Engineer: The site on this DUF309 domain-containing protein from Chloroflexota is a helical surface where aromatic side chains lie among acidic and basic ones. How does an 84-residue minibinder cover the greasy parts while accommodating the charges?

The target sequence is MQLISASEGDTPCCHRPPPPALLKGIEEFNQHAYFECHETLEELWNQERVGRRRHQQSPHRSSLASGCDNLYKGILQVGVGCYHLLRRNYHGATVKLQSGADYLEPFAPVCMKVQVAHLIADARLLRAELVALGPDHFTEVDLALLPQVRLAGSTQEE

The starting binder is SEEEELEKAEILLSTLDEGDKEDLEEAAKMMAEPMETSEEMQKAVREFIKAVEAGDAKGKVKWQKEMKRIREEYEKREKAAAQQ

Analyst: It comes down to which side chain faces which patch. All structures and binding effects here are computed rather than measured, and may be mistaken.

Engineer: Each variant builds on the incumbent, the best design so far, and mutations are always in the binder. Would E7->L/E26->F be a step backward?

Analyst: Yes, predicted binding worsens greatly. Binder E7, in helix 1, forms a salt bridge with target R54, and E26, in helix 2, forms one with target K96. Hydrophobic replacements can supply neither, and no reliable pose emerges. Lost charge pairing is a plausible cause, though I cannot divide the blame.

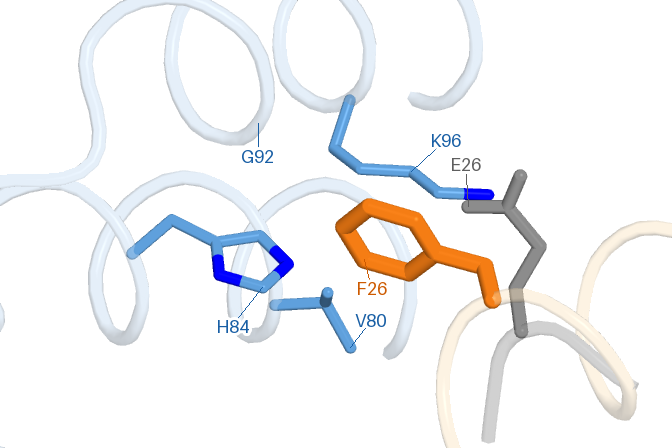
E26->F is overlaid on the earlier pose near target V80, H84 and K96, with the old side chain gray, the new one orange and target residues blue. In every panel, a dashed line is a polar contact in that particular model; the discussion ignores those that don't recur across predictions.

Engineer: Would you expect A27->G/E33->I/P34->V to loosen the hold on the target?

Analyst: Yes, the modelled hold loosens sharply, leaving no dependable pose. In helix 2, binder A27 only grazes target H38 and E42, while E33 pairs with target R87 and hydrogen-bonds to N89. Binder P34, in the following loop, rests against R87. Removing both the acid and the rigid proline may unsettle this end of the interface.

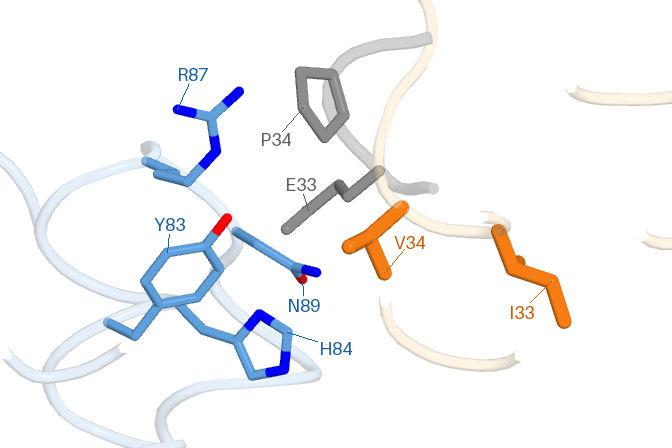
E33->I/P34->V is overlaid on the earlier pose beside target Y83, R87 and N89.

Engineer: Does S14->Y/A27->K/E33->I retain, exceed or fall short of the incumbent's binding?

Analyst: It falls far short in the prediction, again without a trustworthy pose. Binder S14, in helix 1, and A27 are small residues that merely brush the target, so larger ones may crowd it. This variant shares E33->I with the previous one, which casts suspicion on losing the salt bridge to target R87 without isolating it.

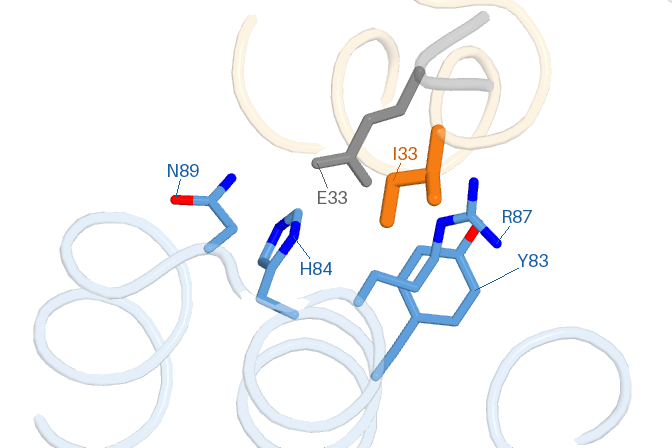
E33->I is shown on the earlier pose with target Y83, H84, R87 and N89.

Engineer: Is K8->A/E10->A better, worse or the same?

Analyst: Better, as computed, and it becomes the incumbent. The contacts do not explain why: binder position 8 skims target V50 and R54 before and after, and position 10 has no lasting partner. Alanine may stabilize helix 1, or removing the lysine may ease repulsion near R54.

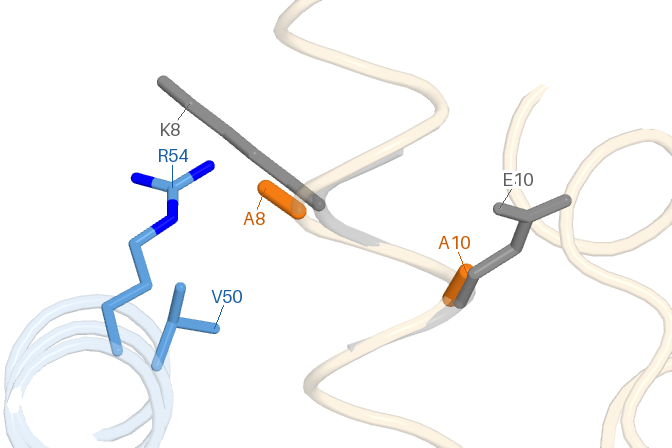
K8->A/E10->A is shown with target V50 and R54.

Engineer: In which direction does A8->Q/L12->A/K68->E push binding?

Analyst: Steeply downward, by prediction. Binder Q8 gains packing against target V50. However, L12 in helix 1 lies against target W45, N46 and R49, and alanine keeps only the N46 packing, with a backbone hydrogen bond to R49. Binder T15 also stops packing against R49. In helix 4, E68 puts a negative charge beside target E39. Lost packing and repulsion could both contribute.

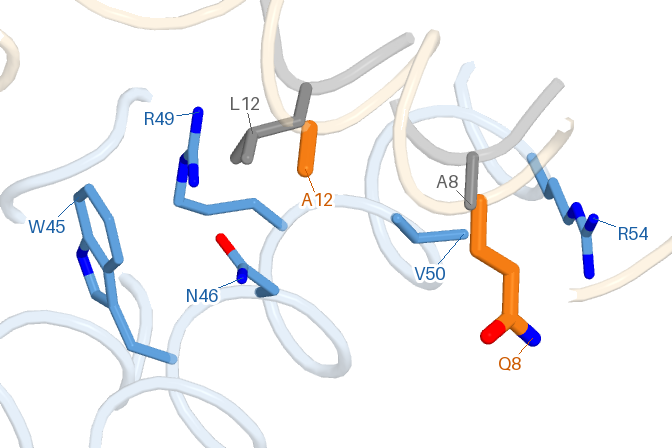
L12->A/A8->Q is shown with target W45, N46, R49, V50 and R54.

Engineer: Would A27->G alone set the binder back?

Analyst: No, it is a predicted step forward, and joins K8->A/E10->A in the incumbent. Binder A27 lightly touches target H38 and E42, glycine lightly touches H38 and E39, and binder L12 loses its packing against W45. Those contacts show no obvious gain. Dropping the methyl group may let helix 2 settle more comfortably, and the earlier setback involving this mutation probably owes more to its companions.

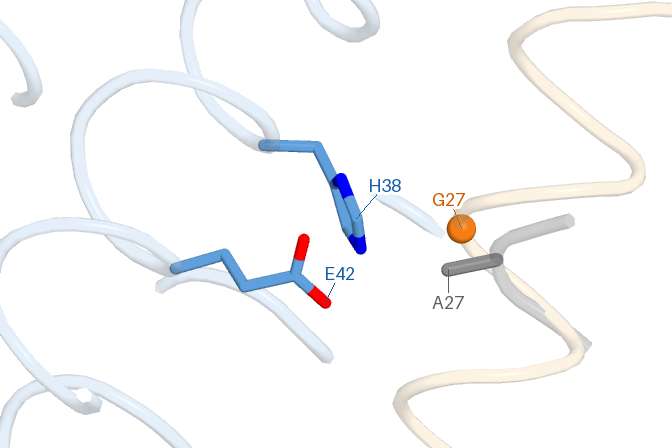
A27->G is shown beside target H38 and E42.

Engineer: Should S14->D weaken the grip?

Analyst: No, the expected grip is about unchanged, so the incumbent stays. Binder S14 barely reaches target R53, and aspartate forms a salt bridge with it. The pairing may repay little more than the cost of taking water away from the two charges.

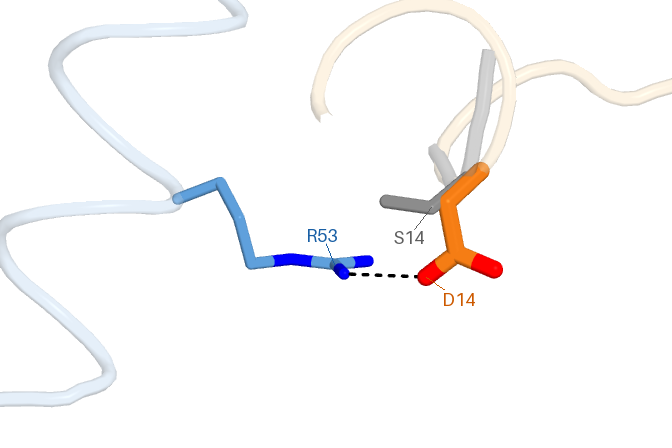
S14->D is shown next to target R53.

Engineer: Does E7->I/L12->M match the incumbent, beat it or fall short?

Analyst: It falls short in the model. Binder I7 only grazes target R54, where glutamate makes a salt bridge. M12 keeps target N46 and trades R49 for W45, while binder A8 gains packing against V50. That extra packing does not appear to cover the losses, though either mutation could be responsible.

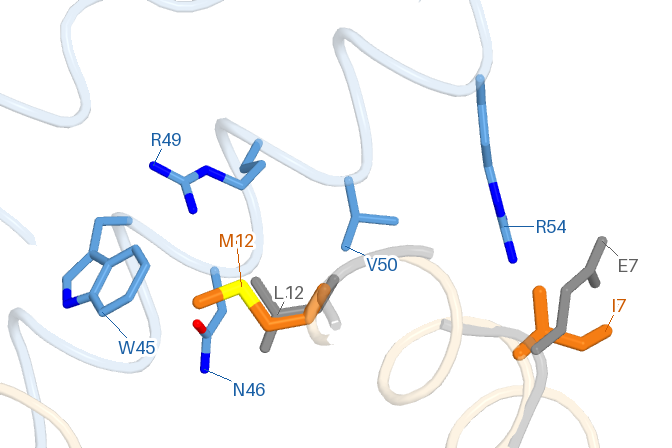
L12->M/E7->I is shown with target W45, N46, R49, V50 and R54.

Engineer: Is S14->D/K29->R/E33->D better, worse or the same for binding?

Analyst: About the same, as predicted, and it is not kept. Binder D14 again pairs with target R53, and position 29 in helix 2 has no stable contact either way. D33 does what E33 does in the incumbent, hydrogen-bonding to target Y83, packing against Y83 and R87, and forming the R87 salt bridge. The shorter acid seems sufficient.

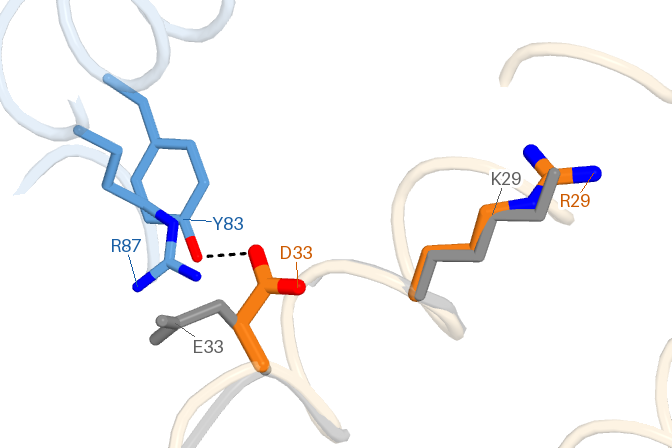
E33->D/K29->R is shown with target Y83 and R87.

Engineer: Which way does T15->D/L24->H move binding?

Analyst: Far downward in the prediction, with no credible pose. Binder T15, in helix 1, packs against target R49 and hydrogen-bonds to it, including through the backbone. L24, in helix 2, lies against target E42 and W45. An acid near arginine sounds attractive, but aspartate lacks threonine's methyl group and histidine is more polar than leucine, so either could spoil a close fit.

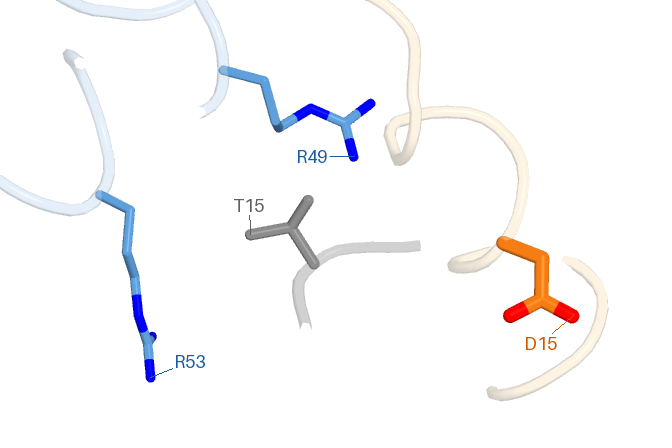
T15->D is overlaid on the earlier pose near target R49 and R53.

Engineer: Would L12->Q/T15->E be a step backward?

Analyst: Yes, computed binding is much worse. Binder Q12 keeps target N46 but loses R49. E15 retains the backbone hydrogen bond to R49, yet gives up threonine's other contacts there to pack and pair with target R53. Binder D23 gains a backbone hydrogen bond to target H38, while I11 loses target R54. I infer that the snug fit around R49 is worth more than the new salt bridge.

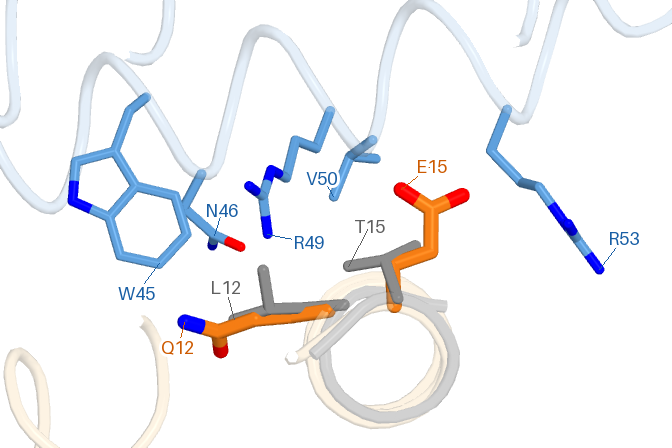
T15->E/L12->Q is shown with target W45, N46, R49 and R53.

Engineer: Would you expect T15->E/D20->M/M31->K to loosen the hold?

Analyst: Yes, the predicted hold is far looser, and the binder cannot be placed reliably. Besides replacing T15, this removes binder D20 in helix 2, which rests on target W45 and forms salt bridges with R49 and K73. It also puts a charge where binder M31 covers target F35. Any of these could be costly.

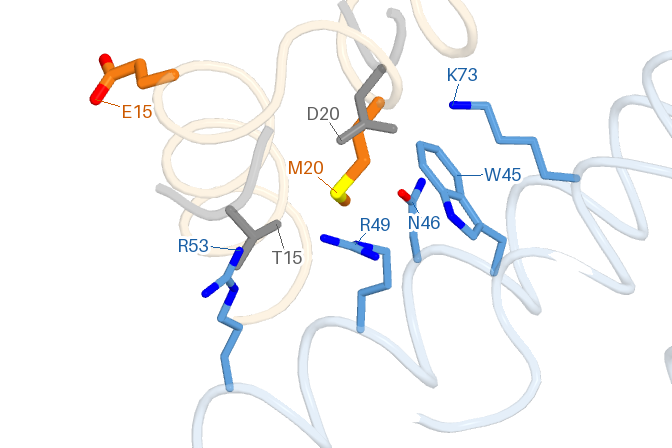
D20->M/T15->E is overlaid on the earlier pose near target W45, R49, R53 and K73.

Engineer: Does D20->A alone retain, exceed or fall short of the incumbent's binding?

Analyst: It is predicted to fall short. Alanine still packs against target W45, but the salt bridges to R49 and K73 disappear. Because this is a single mutation, it gives direct evidence that aspartate contributes here, probably by pairing with those neighboring positive charges.

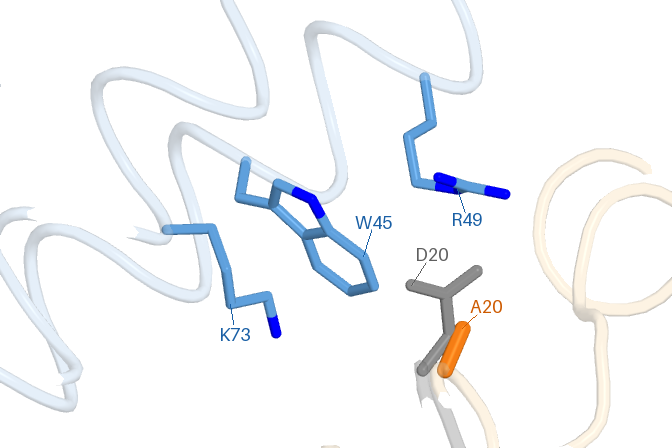
D20->A is shown with target W45, R49 and K73.

Engineer: How does D20->E/M31->D compare: better, worse or the same?

Analyst: Much worse in the model, with no convincing pose. Binder E20 keeps the charge, but its extra length may not fit among target W45, R49 and K73. D31 puts a carboxylate where methionine meets target F35, a poor match for an aromatic face. Since they come together, I cannot say whether glutamate alone would be tolerated.

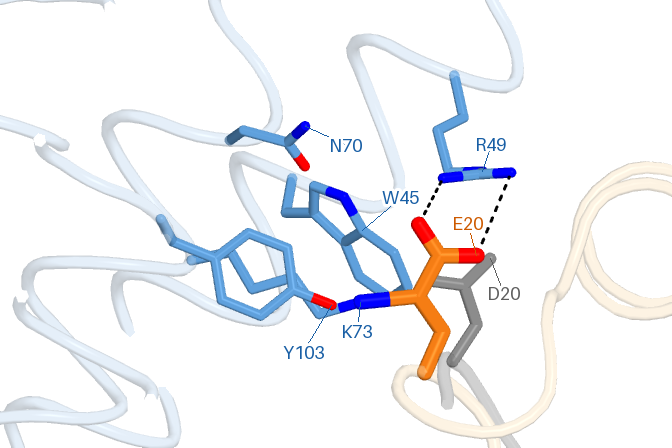
D20->E is overlaid on the earlier pose near target W45, R49, K73 and Y103.

Engineer: In which direction does L16->Y/E33->D/Q64->K push binding?

Analyst: Upward, by prediction, making it the new incumbent. Binder L16, in the loop after helix 1, only brushes target W45 and R49, whereas tyrosine packs against W45 and hydrogen-bonds to N46. In helix 4, Q64 has no steady partner, but lysine forms salt bridges with target E39 and E42. D33 preserves the contacts with Y83 and R87.

Elsewhere, binder E4 and D23 gain backbone hydrogen bonds to target R54 and H38 respectively, and A8 packs against V50, while I11 loses R54. Y16 and K64 look like the likeliest contributors, but neither is tested alone.

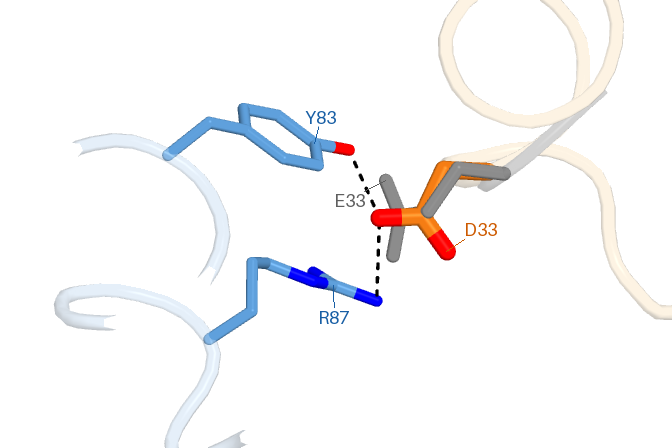
E33->D is shown beside target Y83 and R87.

Engineer: Which design comes out best overall?

Analyst: That last variant, carrying K8->A/E10->A/L16->Y/A27->G/E33->D/Q64->K. It has a confidently modelled interface and is predicted to bind far better than the start.

Its sequence is SEEEELEAAAILLSTYDEGDKEDLEEGAKMMADPMETSEEMQKAVREFIKAVEAGDAKGKVKWKKEMKRIREEYEKREKAAAQQ

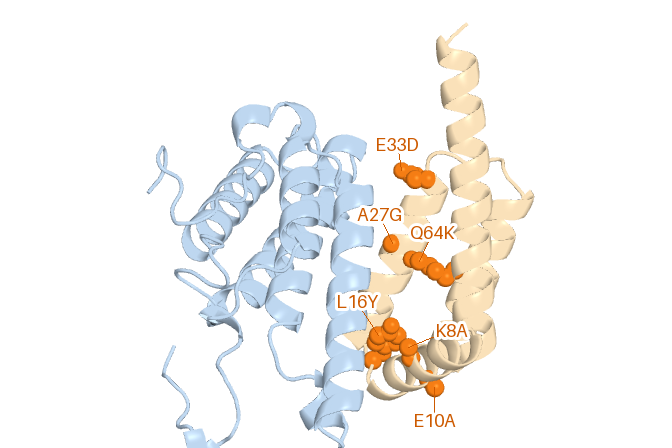
The final complex shows the target in pale blue and the binder in pale orange, with side chains that differ from the start as orange spheres.

Engineer: So what does this target want from a binder?

Analyst: The predictions favor acids facing its basic residues: binder D20 between target R49 and K73, D23 at K73, E7 at R54, and aspartate or glutamate at binder position 33 beside R87. Its acidic E39 and E42 appear to suit a lysine at binder position 64.

Between the charges, they favor close packing: binder I11 and L12 on target V50, L12 and T15 against R49, Y16 on W45, L24 on E42, and M30 and M31 over F35. Glycine is preferred to alanine at binder position 27, and alanines at 8 and 10 help as a pair.

The predictions argue against removing the charge of D20. More tentatively, since the evidence comes from combined mutations, they disfavor hydrophobic replacements for the other paired acids, charges at binder positions 15 and 31, a small or polar residue at 12, and an acid facing target E39. An added salt bridge is no guarantee, as pairing with target R53 brings no predicted gain in these variants.